Biochemist: The target is a lipoyl-binding domain-containing protein from Dehalobacter: MLEIKLNKNLCGIFKVGRVFVKEGDSVHCGEGLFTIEANKINTAIYANFEGEIISMNLAGGNVVKPDSIILTVDGQVVKESKTIIAN

The starting antibody Fv, numbered sequentially along each chain, is: VH: EVQLVESGGGVVQPGGSLRLSCAASGFTFSDIAMHWVRQAPGKGLEWVSVILWNGEYKYYADSVKGRFSISRDDSKNSLYLQMNSLRTEDTALYYCAKVRGDDEERPGSPAIDMDVWGQGTTVTVSS VL: QSVLTQPPSASGTPGQRVTISCSGSSSKFAKKRVNWYQQLPGTAPKLLIYSNDERPSGVPDRFSGSKSGTSASLAISGLQSEDEADYYCAADIIKSPGVFGGGTKLTVL

Folding the sequences together gives this model.
């Protein structure tokens, strides 16, 4: 079971914009997961893992803390990422 | 208008190689995932491979892993499929297809949403 | 063999409602998104339904999709002779980002 976190090295306050995934979705490395908004800049967050989404702590308009668990996934890490950490 | 045109099909012996091309126009090619899907004569659709928007992520059907290689050249709006160690079972009409999306939807479109397809190029593998 | 099961054929007369089923072999299929593709004779496939029940622009509303449990369904109401085609369901399965059902040949009598 992977826990997916926003990388703590991303400084600032992050608000969730659009969420592209739901519980039960199959996700492949490089697919879009959600957007974050900081200082009027929207950034898409892409998967560095592959697997099935088991649970989500993502909703549009919510503020996310760096290093907080945003997704849990039944799967495996495929590639390192600067944006999200899968453990 | 979105268009996809495949080329590079032909007749080849088992063990041979072919390189398919797909020329794209009418959309921002660099932002869109692209697929190859094949259809053997009289048979159904079989997914072959996908390459995601920046060329960084590639996936293959088990039946072609290790033999086929997908690539893209965004400066030429072109998708490629290098097919090696061809088998008679690879005989099919090969389509390229793009993933659904506009600028606002592209990061969020599931890879399976293949909205525009080419007309295909025929590959025949026979002795 | 396909992990998505469709009947190999279906038929109807003009004006009728026809349904085409698509079943997954796993209970996890209940949460998967299903697409439907139409392939007219001698042509490339066309995306007909995505995300279980969404229609792309240009697809008439007499085509509808639904999903319940491990079964997805394409419904065609007001059947027309030009609907004679092969219909494929597709889903994103863990081992493969694109898996098609075996296809259903629809005949309009």
């Amino acid at each position: 079971m992977l826990e997916i976190k926003l990388n703590k090295n991303l400084c600032g306050i992050f608000k969730v914009g659009r969420v592209f995934v739901k519980e039960g979705d199959s996700v492949h490395c490089g697919e879009g997961l959600f957007t974050i908004e900081a200082n009027k800049i929207n950034t898409a967050i892409y998967a560095n893992f592959e697997g099935e989404i088991i649970s989500m702590n993502l909703a549009g308009g919510n503020v996310v803390k760096p290093d907080s668990i945003i997704l849990t996934v039944d799967g495996q890490v495929v590639k390192e990422s600067k944006t999200i950490i899968a453990n | 208008e979105v268009q996809l045109v495949e080329s590079g099909g032909g007749v080849v012996q088992p063990g041979g190689s072919l390189r398919l091309s797909c020329a794209a126009s009418g959309f921002t090619f660099s932002d869109i995932a692209m697929h190859w899907v094949r259809q053997a004569p009289g048979k159904g659709l079989e997914w072959v491979s996908v390459i995601l928007w920046n060329g960084e992520y590639k996936y293959y059907a088990d039946s072609v892993k290790g033999r086929f290689s997908i690539s893209r050249d965004d400066s030429k709006n072109s998708l490629y499929l290098q097919m090696n160690s061809l088998r008679t079972e690879d005989t099919a009409l090969y389509y390229c297809a793009k993933v659904r999306g506009d600028d606002e939807e592209r990061p969020g479109s599931p890879a399976i949403d293949m909205d525009v397809w080419g007309q295909g190029t025929t590959v025949t593998v026979s002795s | 063999q396909s992990v998505l099961t469709q009947p190999p054929s279906a038929s109807g007369t003009p004006g009728q409602r026809v349904t085409i089923s698509c079943s997954g072999s796993s209970s996890k299929f209940a949460k998967k998104r299903v697409n439907w593709y139409q392939q007219l004779p001698g042509t490339a496939p066309k995306l007909l339904i995505y995300s279980n029940d969404e229609r792309p622009s240009g697809v008439p509303d007499r085509f509808s999709g639904s999903k319940s449990g491990t079964s997805a369904s394409l419904a065609i109401s007001g059947l027309q002779s030009e609907d004679e085609a092969d219909y494929y369901c597709a889903a994103d399965i863990i081992k493969s980002p694109g898996v098609f059902g075996g296809g259903t040949k629809l005949t309009v009598l």

Structural biologist: Every structure and binding outcome here comes from computation rather than experiment.

Biochemist: Is heavy-chain E105Y with light-chain K31Y a downgrade from the starting design, our first reference?

Structural biologist: Yes, a predicted downgrade, so the reference stays. Light-chain K31, in CDR-L1, lies against target E23 and G24, its backbone hydrogen-bonding to target K22. Tyrosine removes a positive charge beside a glutamate, which may hurt. Heavy-chain E105, in CDR-H3, only grazes target R18. The variant has no reliable pose, so its contacts are unknown.

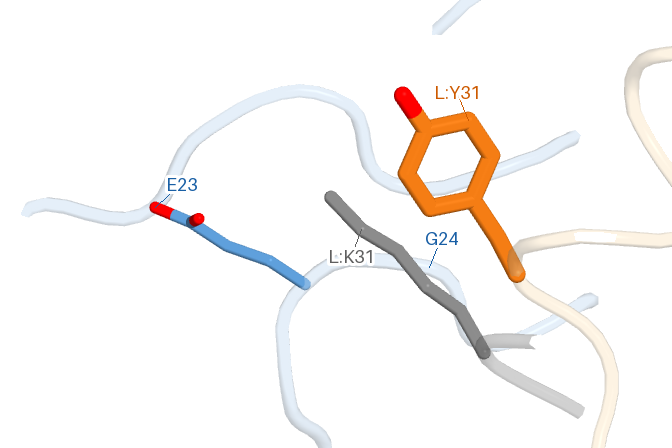
Light-chain K31Y near target E23 and G24, with the old side chain gray, the new one orange and target residues blue. The close-ups each come from a single predicted structure, whose polar contacts are dashed; the discussion ignores those that don't recur across predictions.

Biochemist: Does heavy-chain R100P with light-chain D92S give the target a stronger partner?

Structural biologist: No, a weaker one is predicted. Light-chain D92, in CDR-L3, hydrogen-bonds to target H28 and, through its backbone, to S26. Serine would ease repulsion from target E31 but may not reach the histidine. Heavy-chain R100 has no stable contact, though proline could distort CDR-H3. With the pose uncertain, either could be responsible.

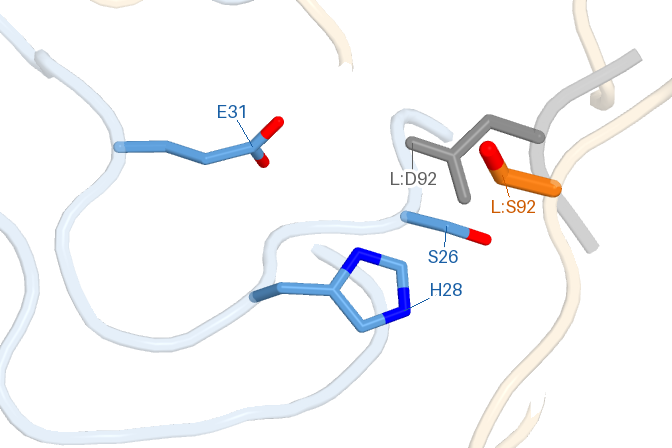
Light-chain D92S beside target S26, H28 and E31.

Biochemist: Any binding penalty from heavy-chain P110N with light-chain R33E?

Structural biologist: Yes, a predicted penalty. Light-chain R33, in CDR-L1, forms a salt bridge with target D25, hydrogen-bonds to the F20 backbone and packs against K22 despite their like charges. Glutamate might suit that lysine but would repel the aspartate. Heavy-chain P110, in CDR-H3, just brushes target E31. Neither replacement can be placed reliably.

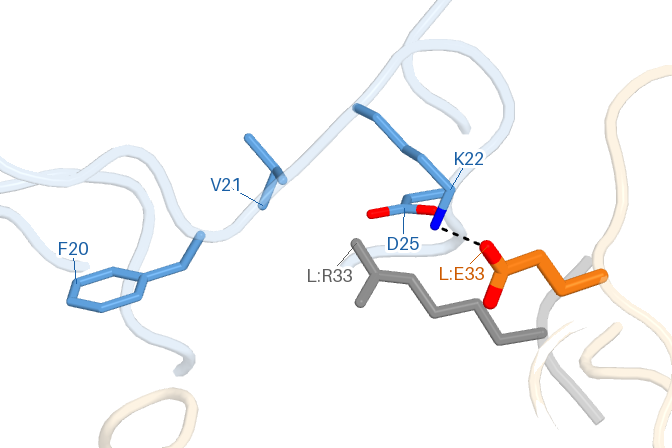
Light-chain R33E near target F20, K22 and D25.

Biochemist: Would heavy-chain L52I with light-chain S96D improve, impair or maintain binding?

Structural biologist: Impair it, according to the prediction. Heavy-chain L52, in CDR-H2, rests on target G30, a loop glycine that leaves its backbone exposed. Isoleucine branches earlier and may fit less snugly. Light-chain S96, in CDR-L3, has no regular contact, but aspartate adds negative charge near an acidic surface. Lacking a dependable pose, both ideas are tentative.

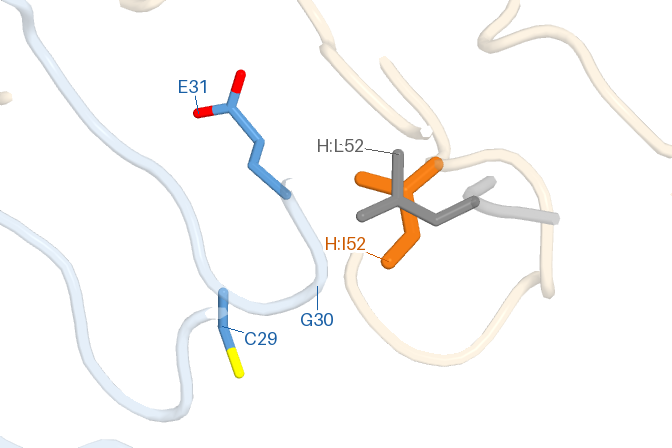
Heavy-chain L52I beside target C29, G30 and E31.

Biochemist: With heavy-chain L52T and Y57H, would the binder hold on more firmly?

Structural biologist: No, less firmly in the prediction, with no settled pose. Heavy-chain Y57 lies against target C29, G30 and K79, joining its CDR-H2 neighbor L52 over the glycine. Both replacements are smaller and more polar, so they plausibly cover that loop less well.

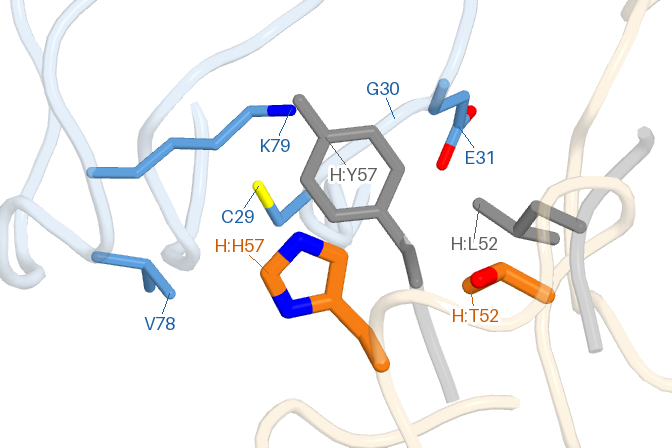
Heavy-chain Y57H and L52T near target C29, G30 and K79.

Biochemist: Does heavy-chain Y57P with light-chain R33S strengthen binding?

Structural biologist: No, predicted binding gets much weaker. Proline removes the aromatic ring lying on the target's C29 and G30 and constrains the CDR-H2 backbone. Serine cannot reproduce the arginine's salt bridge with target D25. No convincing pose emerges, perhaps because both chains lose a foothold at once.

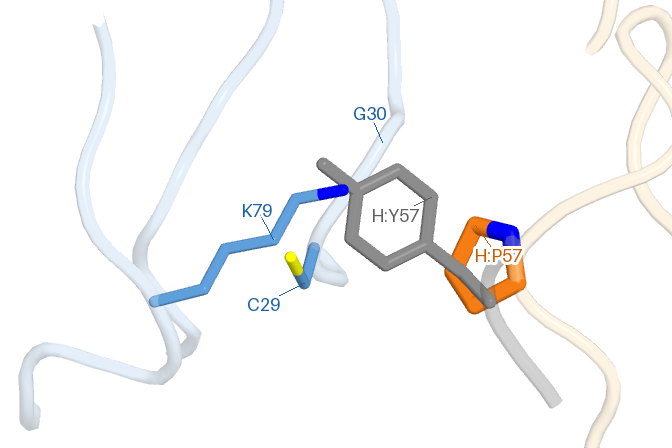
Heavy-chain Y57P beside target C29, G30 and K79.

Biochemist: Should light-chain K31L with D92Y count as a downgrade?

Structural biologist: Yes, a computed downgrade. Leucine keeps some of the lysine's hydrocarbon but loses its charge beside target E23. Tyrosine puts a large ring where the compact aspartate fits against target S26 and hydrogen-bonds to H28. Crowding is possible, although the pose is too uncertain to show it.

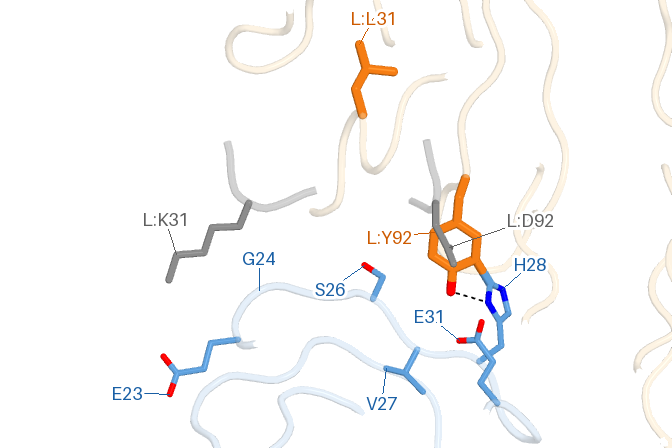
Light-chain D92Y and K31L near target E23, G24, S26 and H28.

Biochemist: Does light-chain K28R with R33L make a stronger partner?

Structural biologist: No, it is expected to be weaker. Light-chain K28, in CDR-L1, forms a salt bridge with target E52, which arginine could in principle preserve. Leucine at light-chain 33 can pair with neither target D25 nor the F20 backbone. That looks the likelier cause, but the mutations come together and give no trustworthy pose.

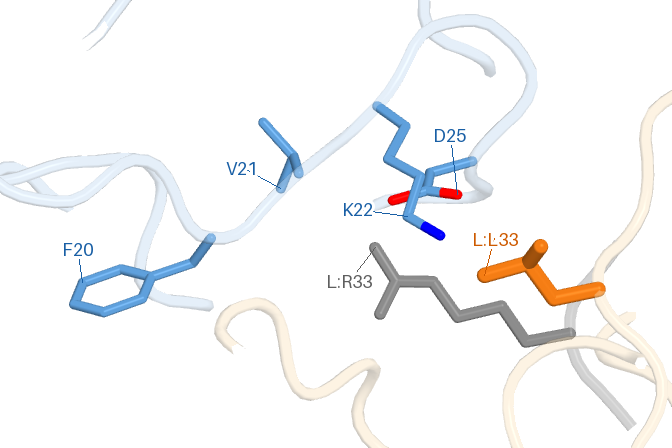
Light-chain R33L near target F20, K22 and D25.

Biochemist: Is there a penalty for heavy-chain E56T with light-chain R33Q?

Structural biologist: Yes, the prediction shows one, and the pose is unresolved. Heavy-chain E56, in CDR-H2, pairs with target K79, while light-chain R33 pairs with target D25. Threonine and glutamine can hydrogen-bond, but neither can form a salt bridge. I infer that polarity alone may not replace complementary charge.

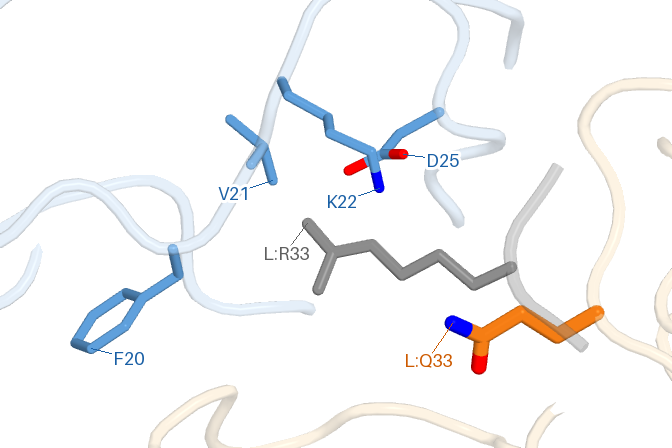
Light-chain R33Q near target F20, K22 and D25.

Biochemist: What is your estimate for light-chain K32S with P97L?

Structural biologist: They likely impair predicted binding. Light-chain K32, in CDR-L1, hydrogen-bonds to target S26 and the G24 backbone and forms a salt bridge with E52. Serine is probably too short to link those strand residues, and is uncharged. Light-chain P97, in CDR-L3, rests against target H28, and leucine could loosen its loop. The variant cannot be positioned with confidence.

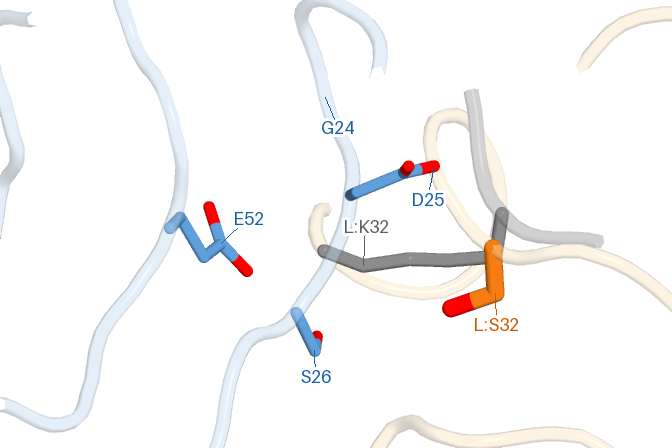
Light-chain K32S, laid onto the earlier design's pose, near target G24, S26 and E52.

Biochemist: Would heavy-chain P107L with light-chain R33L give a firmer hold?

Structural biologist: No, a far looser one is predicted, with no credible pose. Heavy-chain P107, in CDR-H3, nestles against target F20 and Y46 and makes a backbone-to-backbone hydrogen bond with G32. Proline suits aromatic faces and fixes the backbone, whereas leucine is bulkier and more flexible. R33L fares less badly alongside light-chain K28R, which suggests that losing this proline adds to the cost.

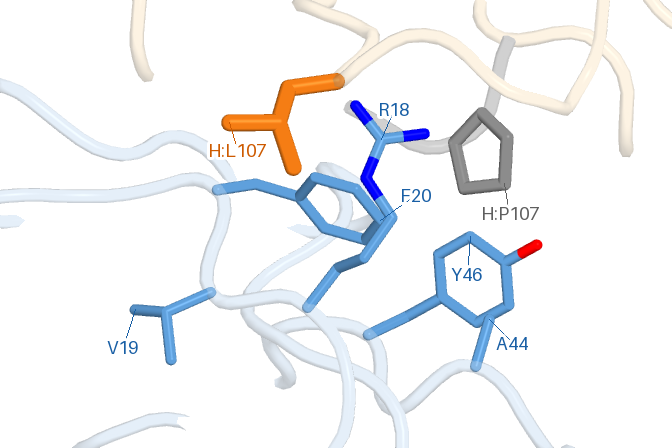
Heavy-chain P107L, laid onto the earlier design's pose, near target F20, A44 and Y46.

Biochemist: Is binding strengthened by heavy-chain L52V with Y57R?

Structural biologist: No, modelled binding weakens, and the starting design remains the reference. Valine has less reach toward target G30. Arginine replaces the ring packed there and could bring positive charge near target K79. The new arrangement is unclear, so these are only possibilities.

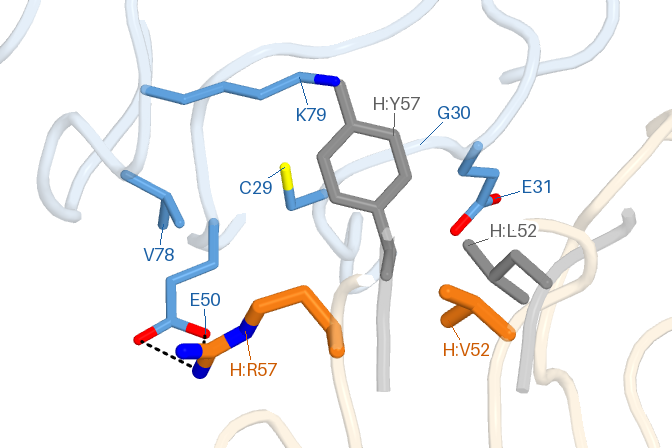
Heavy-chain Y57R and L52V near target C29, G30 and K79.

Biochemist: Is heavy-chain Y59H with light-chain S96T a downgrade?

Structural biologist: No, a predicted upgrade, and it becomes the reference. Heavy-chain Y59, in CDR-H2, packs against target H28 and hydrogen-bonds to the C29 backbone. Histidine instead meets target E50, where its ring packs and hydrogen-bonds, a reasonable match for a carboxylate. Light-chain 96 still has no consistent contact.

Elsewhere, heavy-chain E105 gains a backbone hydrogen bond to target R18, and heavy-chain R106 packs against target F20 and bonds to its backbone. Heavy-chain E56 loses its salt bridge with target K79, and heavy-chain Y57 leaves target C29. The gain may reflect this wider shift, and neither mutation can take sole credit.

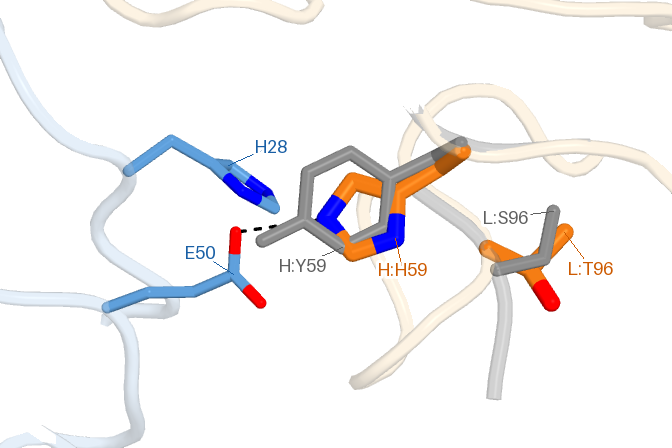
Heavy-chain Y59H and light-chain S96T near target H28 and E50, with the old binder laid onto the new pose.

Biochemist: Would light-chain I93L with I94V give the target a stronger partner than this reference?

Structural biologist: Yes, a stronger one by prediction, so both CDR-L3 mutations carry forward. In the reference, light-chain I94 only skims target S26, H28 and E52, whereas valine packs against S26 and G51. The shorter side chain may let the loop settle closer to these small strand residues. Light-chain 93 goes from no lasting contact to a light touch on target S26 and could also contribute.

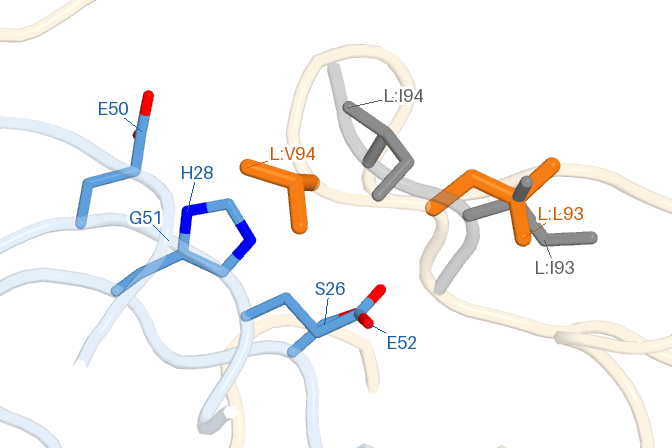
Light-chain I94V and I93L near target S26, H28, G51 and E52.

Biochemist: Any penalty from heavy-chain Y57R with P107I?

Structural biologist: Yes, a large predicted penalty. Heavy-chain Y57 now lies against target V78, a nonpolar partner less suited to arginine. Heavy-chain P107 packs against target F20, A44 and Y46 and keeps its backbone bond to G32. Isoleucine is hydrophobic too, but may not hold that geometry. No reliable pose is available to check.

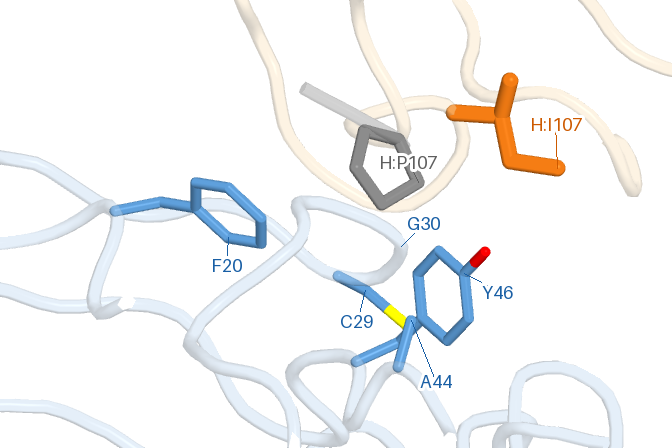
Heavy-chain P107I, laid onto the earlier design's pose, near target F20, A44 and Y46.

Biochemist: Does heavy-chain P110Y with light-chain P97Q improve, impair or maintain binding?

Structural biologist: It likely impairs it severely, going by the prediction. Heavy-chain P110 makes only glancing contact with target E31, and tyrosine may be too large there. Glutamine removes the light-chain proline ring resting on target H28. Either CDR3 loop could change shape, and the doubtful pose cannot distinguish them.

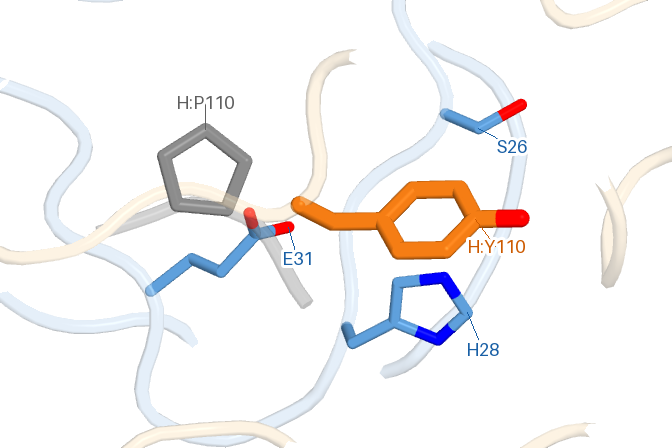
Heavy-chain P110Y near target S26, H28 and E31.

Biochemist: Would the binder grip more firmly with heavy-chain P107V and light-chain P97S?

Structural biologist: No, far less firmly in the model, which finds no secure pose. Valine is close to proline in size but lacks the ring that meets target F20 and Y46. Serine offers target H28 little packing surface. Leucine, isoleucine and valine at heavy-chain 107 all accompany large losses, suggesting that hydrophobicity is not enough, though each comes with another mutation.

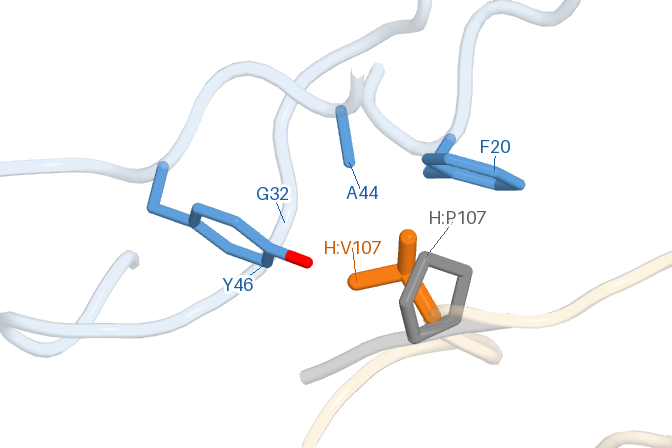
Heavy-chain P107V near target F20, G32, A44 and Y46.

Biochemist: Does heavy-chain P110I with light-chain K95R strengthen binding?

Structural biologist: Yes, predicted binding strengthens, making this the new reference. Where proline scarcely meets target E31, isoleucine packs against H28 and E31 and hydrogen-bonds to E31 through its backbone. Unlike proline, it has a backbone NH to offer. So do asparagine and tyrosine, so its shape may matter too, although their rounds involve different partner mutations. Light-chain 95, in CDR-L3, makes no persistent contact before or after, but an indirect effect remains possible.

Within the heavy chain, L52 regains target G30, E56 regains its salt bridge with target K79, and Y57 trades target V78 for a hydrogen bond to H28. Meanwhile, heavy-chain H59 loses its bond to target E50, and P107 leaves target A44.

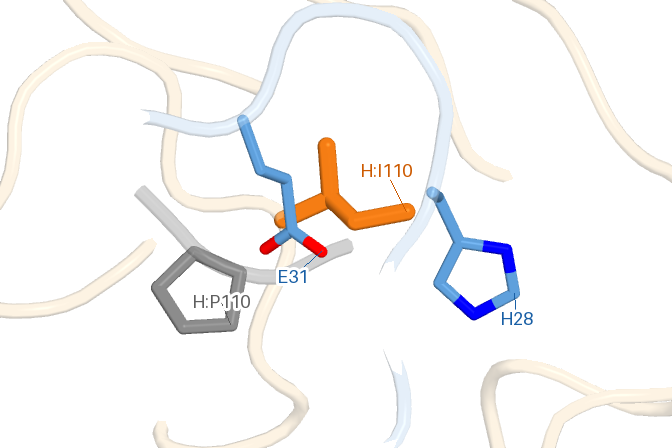
Heavy-chain P110I beside target H28 and E31.

Biochemist: Which design is best overall?

Structural biologist: That last reference, which is predicted to bind far better than the start and has a confidently modelled interface. It carries heavy-chain Y59H and P110I with light-chain I93L, I94V, K95R and S96T: VH: EVQLVESGGGVVQPGGSLRLSCAASGFTFSDIAMHWVRQAPGKGLEWVSVILWNGEYKHYADSVKGRFSISRDDSKNSLYLQMNSLRTEDTALYYCAKVRGDDEERPGSIAIDMDVWGQGTTVTVSS VL: QSVLTQPPSASGTPGQRVTISCSGSSSKFAKKRVNWYQQLPGTAPKLLIYSNDERPSGVPDRFSGSKSGTSASLAISGLQSEDEADYYCAADLVRTPGVFGGGTKLTVL

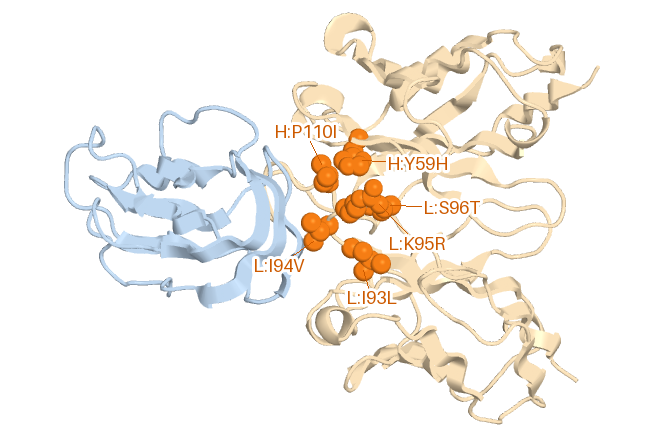
The whole final complex, with the target pale blue, the binder pale orange and side chains that differ from the start as orange spheres.

Biochemist: What does this target want from a binder?

Structural biologist: The predictions favor a positively charged CDR-L1. In the final model, light-chain K28, K31, K32 and R33 pair with target D74, E23, E52 and D25, respectively. Heavy-chain R106 and E56 add salt bridges to target E31 and K79.

They also favor close, shape-matched packing: proline at heavy-chain 107 against target F20 and Y46, leucine at heavy-chain 52 over target G30, and a compact valine at light-chain 94 against target S26 and G51. Target H28 is a hub, met by heavy-chain Y57 and I110 and light-chain D92 and P97, combining hydrogen bonds with nonpolar surface.

They disfavor removing the CDR-L1 charges, especially light-chain R33, and replacing heavy-chain L52, Y57 or P107, or light-chain D92 or P97. Since every round pairs mutations, these preferences for individual positions remain inferences.